# Mutational analysis of a minibinder against a VOC domain-containing protein

A tryptophan in a loop near the C terminus is the most distinctive residue of this site on the target, a VOC domain-containing protein. Beyond it runs a largely hydrophobic strand, with which the first strand of a 92-residue minibinder paired in the starting model.

Target sequence: MQLNQVMVYVGNIETSVHFYQSLGLVPIVQSPEYVRFVVPGNRATFSVHLTDKVARSGTVIYFESDNLDEWVEQLKQKGILPPNAKPEMQPWLWREVHLTDPDGNLLCLYHAGENRLNPPWRIKDIVI

Starting binder sequence: SRVIVRHNLPMSPKVARRLKKRLKKLLKEGRAKGLSEEEITALFKQAALDLMEEVIGSDDPELAKDKKNMKRFKELQKKPLPLNMNVEFEDN

Backbone model:
Amino acid sequence: MQLNQVMVYVGNIETSVHFYQSLGLVPIVQSPEYVRFVVPGNRATFSVHLTDKVARSGTVIYFESDNLDEWVEQLKQKGILPPNAKPEMQPWLWREVHLTDPDGNLLCLYHAGENRLNPPWRIKDIVI
Amino acid sequence: SRVIVRHNLPMSPKVARRLKKRLKKLLKEGRAKGLSEEEITALFKQAALDLMEEVIGSDDPELAKDKKNMKRFKELQKKPLPLNMNVEFEDN
Repeated sequence: MQLNQVMVYVGNIETSVHFYQSLGLVPIVQSPEYVRFVVPGNRATFSVHLTDKVARSGTVIYFESDNLDEWVEQLKQKGILPPNAKPEMQPWLWREVHLTDPDGNLLCLYHAGENRLNPPWRIKDIVI
Repeated sequence: SRVIVRHNLPMSPKVARRLKKRLKKLLKEGRAKGLSEEEITALFKQAALDLMEEVIGSDDPELAKDKKNMKRFKELQKKPLPLNMNVEFEDN
């Protein structure tokens, strides 16, 4: 199996399309109540679905970039991130910038490289 | 019988061999004393924590990478990443 599609609820389709396009996502399916995006260069998709009421969620959606510093600077110039935003190194060896979309959906822009799949504390077995 | 110890403590192959040797000894001695599986599991967890502190306190340059990773792991234990160890005792 593959985990390759995430959907979030939004209160305004046009506002959300502008926001996610500013992140670099490209619409591939669009209707008055639903938009599906692709991230250029990969097969994963992301979608927004119109709702009357956006509920709070503790779910965080992660977008990785090999060029995180450049991406963050571009988003600062677009006003998506505050002027003092910068990637912060976490104890789990990921560099992260946290933000929200217009509806308060939690997002993280990050770079982990090999530490995504193979951190020093990756689960391992001893057989005795 | 086979015992499988699944854990998240960061370690090089050298340190992993040291842990394995200690766990084998603890298993043998614990079974000889009639310890329960829960008691042996507790001894295994403590042995892993003890080895971590020994590595962190070492000045051996061959352990420098393990020391760095274990210090980071110890910091994560104060936050959302606890030591996780599951032991499966398989008969025959």

All structures and effects on binding were predicted rather than measured, and are at best plausible estimates. Every residue named below with a number of 90 or above belongs to the target, and the rest belong to the binder. Initially, the binder's first helix covered Ile126 and Ile128, while its third helix lay against Trp121 and the nearby Pro91, Leu93 and Pro120.

## 1. H7N and P80Y

Predicted affinity was higher with H7N and P80Y, and this variant became the working design. Asn7 kept the main-chain pairing with Lys124 and exchanged histidine's packing against Lys124 and Ile126 for another hydrogen bond to the Lys124 backbone. In the third helix, Tyr80 reached Pro91 and Trp92, where proline had made no lasting contact. Such rings suit an aromatic partner, although neither mutation was tested alone.

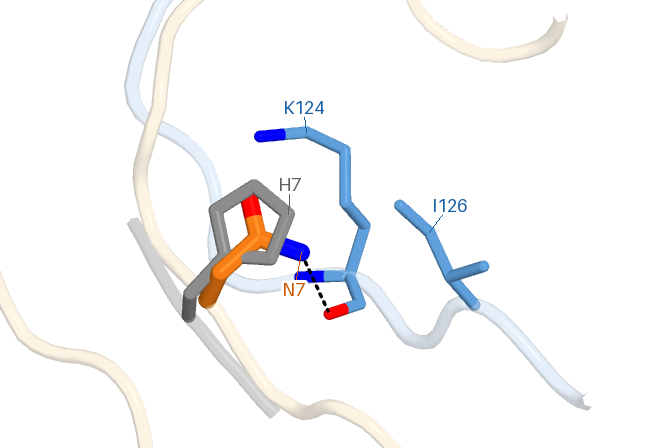
H7N beside target Lys124 and Ile126, with the old side chain in gray, the new one in orange and target residues in blue. Here and below, any dashes link polar atoms that lie close in one sampled model; the discussion ignores those that don't recur across predictions.

## 2. K20H

K20H, in the first helix, left predicted affinity about the same and was not retained. Histidine reproduced both roles of the lysine, resting on Ile126 and hydrogen bonding to the Val127 backbone, while Arg2 lost contact with Val127.

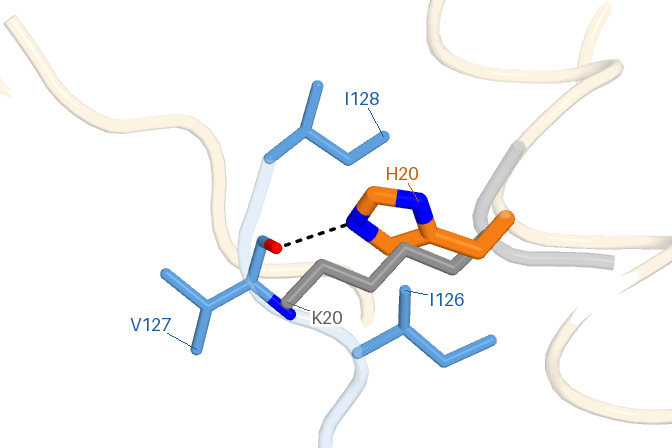
K20H with target Ile126, Val127 and Ile128.

## 3. N7L

The N7L mutation was computed to be neutral, so Asn7 stayed. Leucine preserved the strand pairing but traded the additional hydrogen bond to Lys124 for packing against Ile126, and Pro10 gained contact with Trp121. The polar loss and nonpolar gains may have balanced.

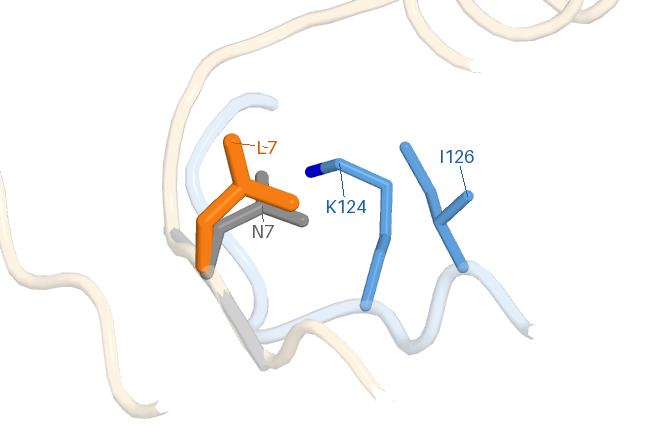
N7L with target Lys124 and Ile126.

## 4. R72M

With R72M, predicted affinity hardly moved, and the working design kept arginine. From the third helix, both side chains lay against Leu93 and Trp121, suggesting that the positive charge offered little on this nonpolar surface.

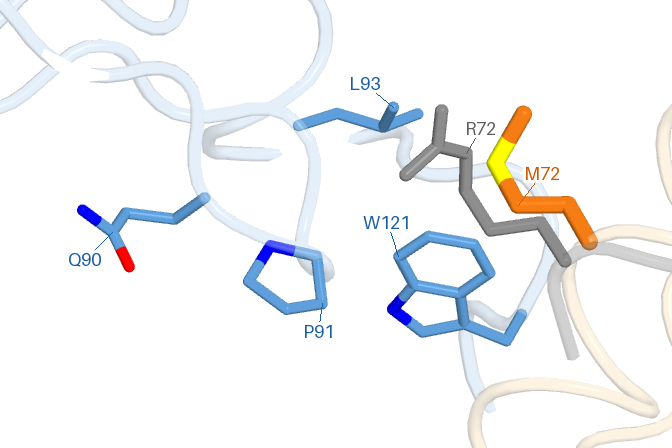
R72M near target Gln90, Pro91, Leu93 and Trp121.

## 5. N7M

N7M made no appreciable difference to predicted affinity and was set aside. Methionine held only the main-chain bond to Lys124, and Leu19 lost contact with Ile126. The extra hydrogen bond of asparagine therefore appeared dispensable.

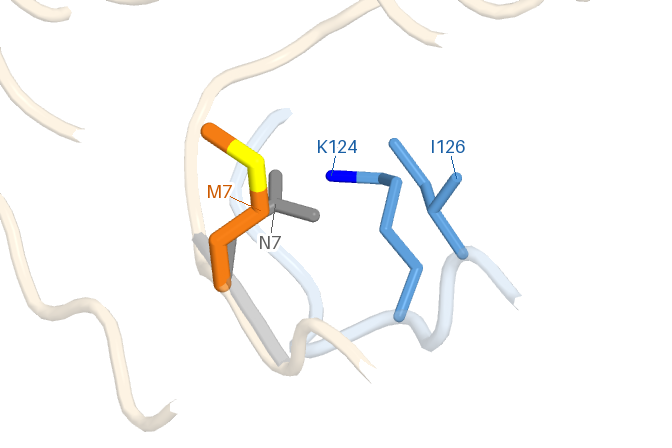
N7M beside target Lys124 and Ile126.

## 6. K20R

Predicted affinity was essentially unchanged by K20R, and lysine remained. Arginine also touched Ile126 and bonded to the Val127 backbone. All three residues tried here can donate a hydrogen bond while offering a packing surface, which may explain their equivalence.

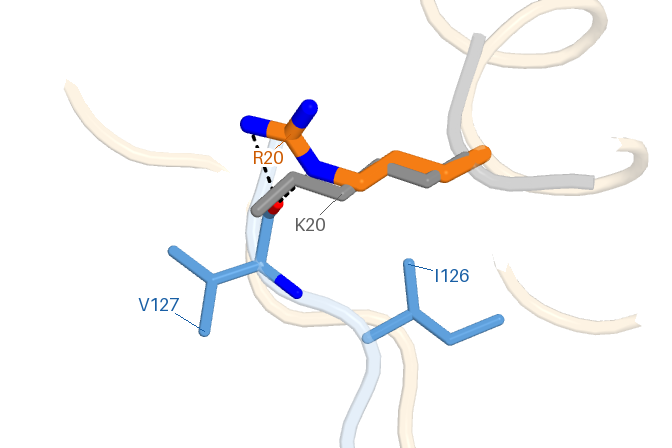
K20R beside target Ile126 and Val127.

## 7. R72A

R72A was computed to be favorable and entered the working design. Whereas arginine had rested on Leu93 and Trp121, alanine only grazed these residues and Pro91, but Leu76, a helical turn away, gained contact with Trp92. Removing a long side chain may have let the helix settle more closely against the target.

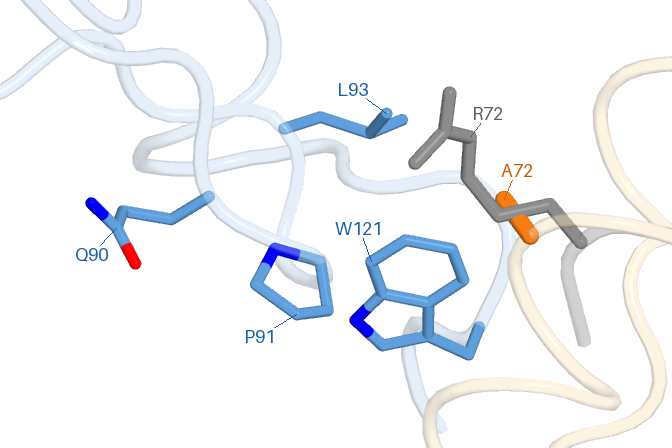
R72A near target Gln90, Pro91, Leu93 and Trp121.

## 8. N69L and L81Y

Together, N69L and L81Y lowered predicted affinity, and both were discarded. Leu69 met Pro120 as asparagine had. In the loop after the third helix, Tyr81 kept leucine's contact with Trp121 and added Trp92, while Arg2 parted from Val127. The added aromatic contact was not enough, and the cost could not be assigned to either mutation.

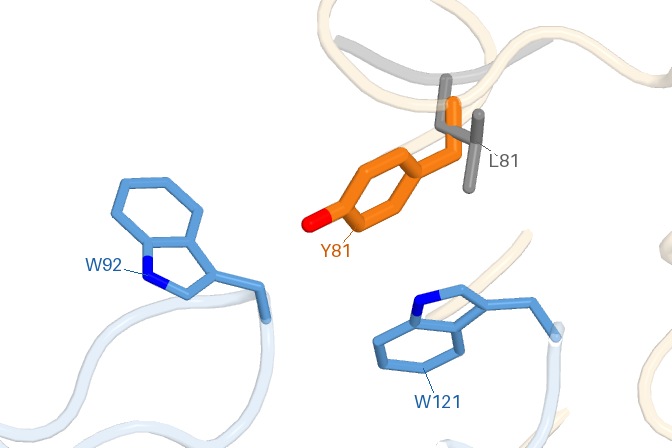
L81Y with target Trp92 and Trp121.

## 9. I4Y and N8A

The variant carrying I4Y and N8A was computed to be unfavorable and was dropped. On the pairing strand, Tyr4 lay against Val127, whereas isoleucine had touched Asp125. Ala8, in the following loop, maintained asparagine's contact with Trp121, but Leu81 lost its own. Disturbed packing in either region could have been responsible.

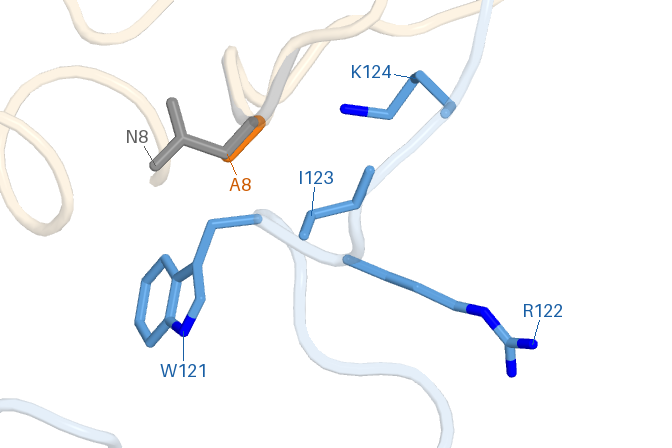
N8A near target Trp121, Arg122, Ile123 and Lys124.

## 10. N8Y

Predicted affinity was lower with N8Y, so Asn8 was kept. Tyrosine contacted Ile123 instead of Trp121, and a regained hydrogen bond from Asn7 to the Lys124 backbone did not compensate. The ring may have been too large for asparagine's place beside the tryptophan.

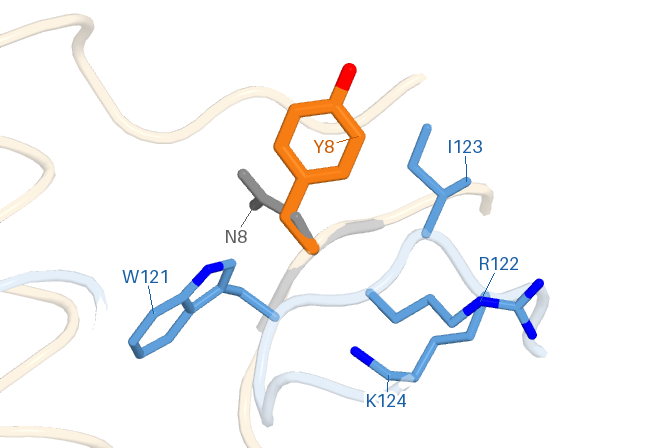
N8Y near target Trp121, Arg122, Ile123 and Lys124.

## 11. V5L

V5L proved neutral in the prediction and was not adopted. Leucine kept valine's backbone bond to Ile126 and added side-chain packing there. Leu23 gained contact with Ile128, but Lys20 left that residue and Arg2 left Val127, so packing seemed merely to be redistributed.

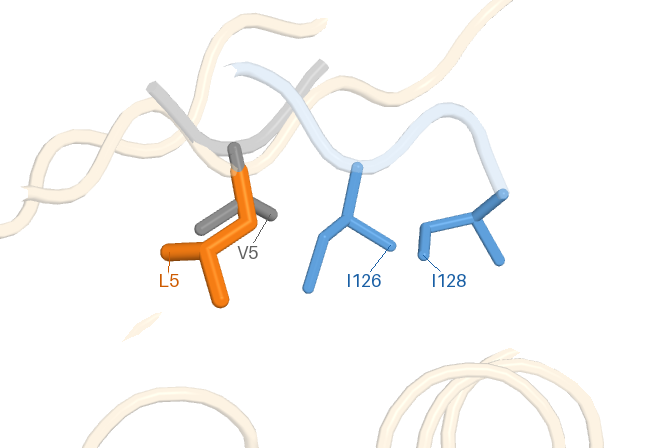
V5L with target Ile126 and Ile128.

## 12. L76F

L76F gave lower predicted affinity and was rejected. Phenylalanine touched Pro91, Trp92 and Trp121, just as leucine had, and Asn7 recovered its additional bond to Lys124. These contacts did not explain the decline, though a rigid ring may fit poorly among three other rings.

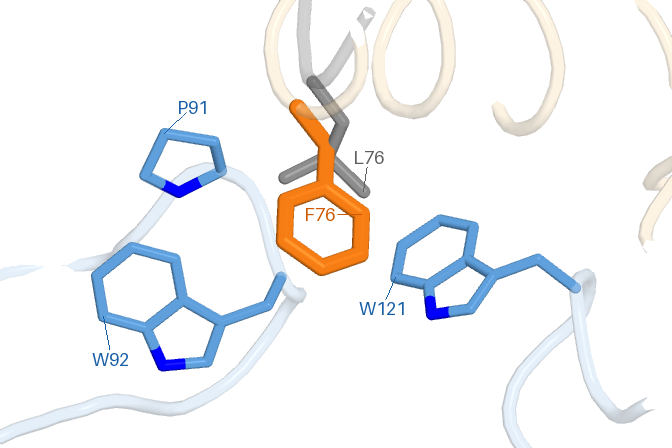
L76F among target Pro91, Trp92 and Trp121.

## 13. L26A, K65E, L76M and E88R

Predicted affinity was higher when L26A, K65E, L76M and E88R were combined, and all four were carried forward. Only position 76 steadily touched the target, with methionine retaining leucine's partners Pro91, Trp92 and Trp121. Elsewhere, Met11 reached Lys124 and Ile126, and Ala72 settled against Leu93. Flexible methionine might suit the cluster of rings, but its contribution was inseparable from those of the other mutations.

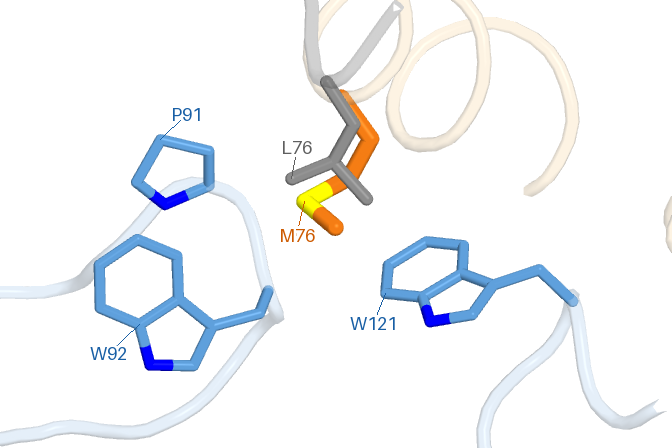
L76M among target Pro91, Trp92 and Trp121.

## 14. A72L

A72L was computed to be unfavorable, leaving alanine in place. Leucine reached no partner beyond Leu93, which alanine already touched, and Ile126 gained contact with Leu23 while losing Met11. Taken with the arginine and methionine variants, this suggested that small size mattered more than hydrophobicity at position 72.

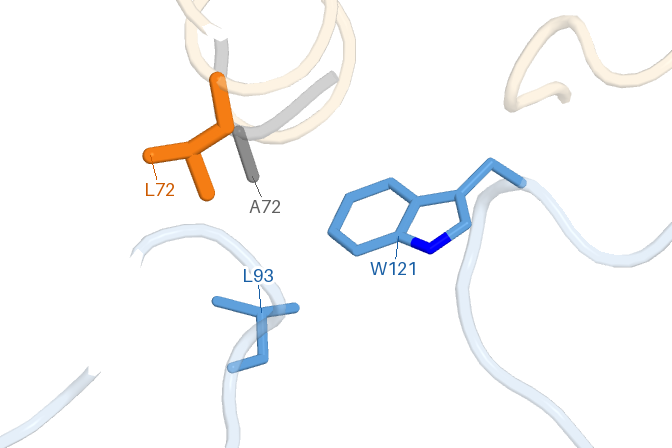
A72L beside target Leu93 and Trp121.

## 15. L27F and F73W

With L27F and F73W, predicted affinity was far lower, and neither was kept. In the first helix, Phe27 all but lost leucine's contact with Ile128. In the third, Trp73 stayed against Trp121, but Asn8 separated from Trp121, Ala72 from Leu93 and Tyr80 from Pro91. Although Leu23 gained Ile126, added bulk at one or both sites probably disrupted the wider fit.

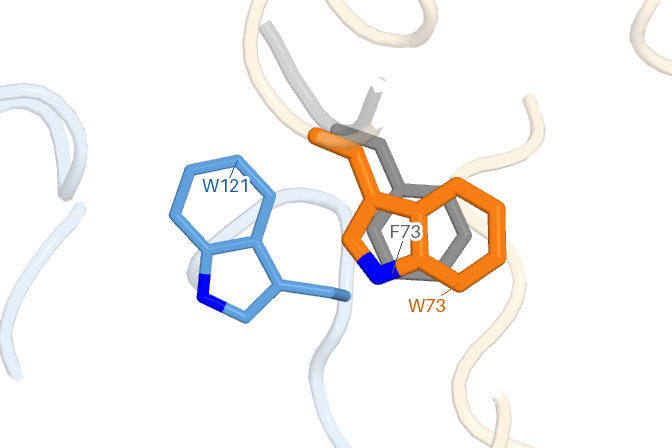
F73W beside target Trp121.

## 16. V3L, V5I, N69M and M76I

The combination of V3L, V5I, N69M and M76I was computed to be neutral, and the working design stood. Each new residue retained its predecessor's partners, and Ile5 added packing against Ile126 and Ile128. In exchange, Lys20 lost its bond to Val127 and Leu27 its contact with Ile128. As a group, these nonaromatic replacements appeared to be tolerated.

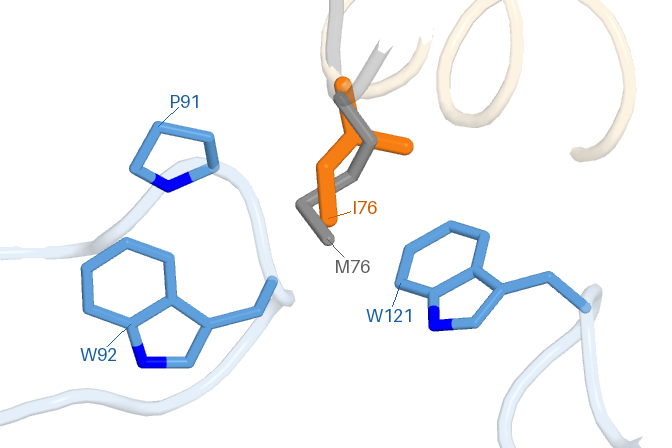
M76I among target Pro91, Trp92 and Trp121.

## 17. M52Q

M52Q yielded higher predicted affinity and joined the working design. Neither methionine nor the more polar glutamine made persistent contact with the target from this position in the second helix, so the interface offered no explanation.

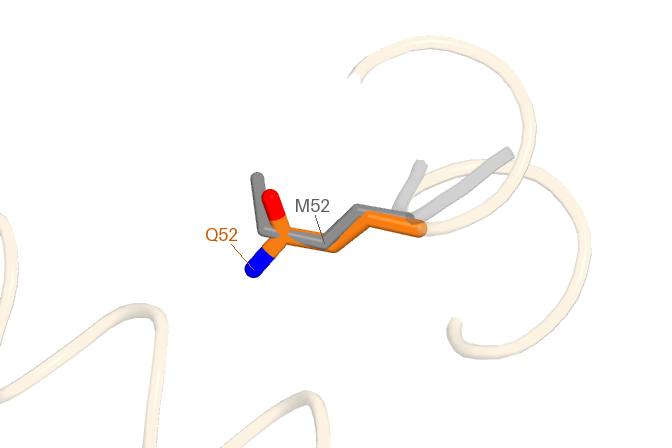
M52Q, with no target residue near enough to be drawn.

## 18. P10M and F73L

P10M with F73L was computed to be strongly unfavorable, and the pair was discarded. Proline had rested on Pro120, whereas Met10 formed a backbone hydrogen bond to Lys124 and lay along Lys124, Asp125 and Ile126. Met11 moved the opposite way, from Lys124 and Ile126 to Pro120, while Leu73 still touched Trp121. Rearrangement of a loop no longer restrained by proline, loss of an aromatic partner for Trp121, or both could account for the decline.

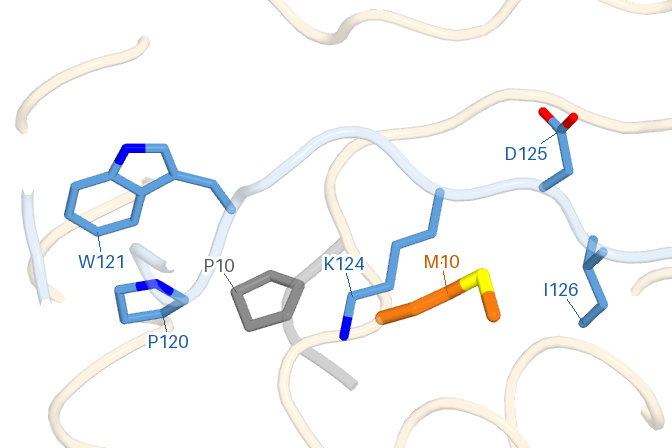
P10M with target Pro120, Trp121, Lys124, Asp125 and Ile126.

## The final design and the preferences of the site

The best design overall was variant 17, which carried H7N, L26A, M52Q, K65E, R72A, L76M, P80Y and E88R. Its predicted affinity was far higher than that of the starting binder, and its interface was modelled with confidence.

Final binder sequence: SRVIVRNNLPMSPKVARRLKKRLKKALKEGRAKGLSEEEITALFKQAALDLQEEVIGSDDPELAEDKKNMKAFKEMQKKYLPLNMNVRFEDN

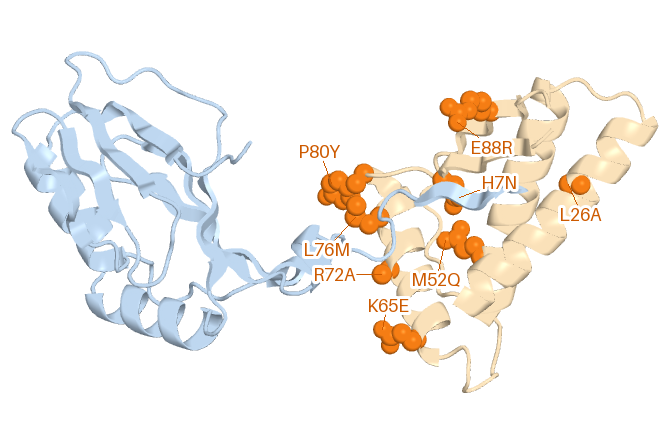
The final complex, with the target in pale blue, the binder in pale orange and side chains that differ from the start as orange spheres.

Along the target strand, the predictions favored a binder that paired through the backbones of positions 3, 5 and 7, where several side chains served comparably. Arg6 supplied a salt bridge to Asp125, and the nonpolar Met11, Leu19, Leu23, Leu27 and Phe44 covered Ile126 and Ile128. Position 20 accepted each hydrogen-bond donor tried.

Around Trp121, the favored arrangement had a small residue at 72, an aliphatic side chain such as methionine at 76, and tyrosine at 80 against Pro91 and Trp92, with Asn8, Pro10, Phe73 and Leu81 preserved. The predictions argued against bulk at 72 and against the aromatic residues tried at 8 and 76. Less certainly, because the mutations came in pairs, they also disfavored aromatic residues at 4, 27 and 81 and the replacement of Pro10 or Phe73.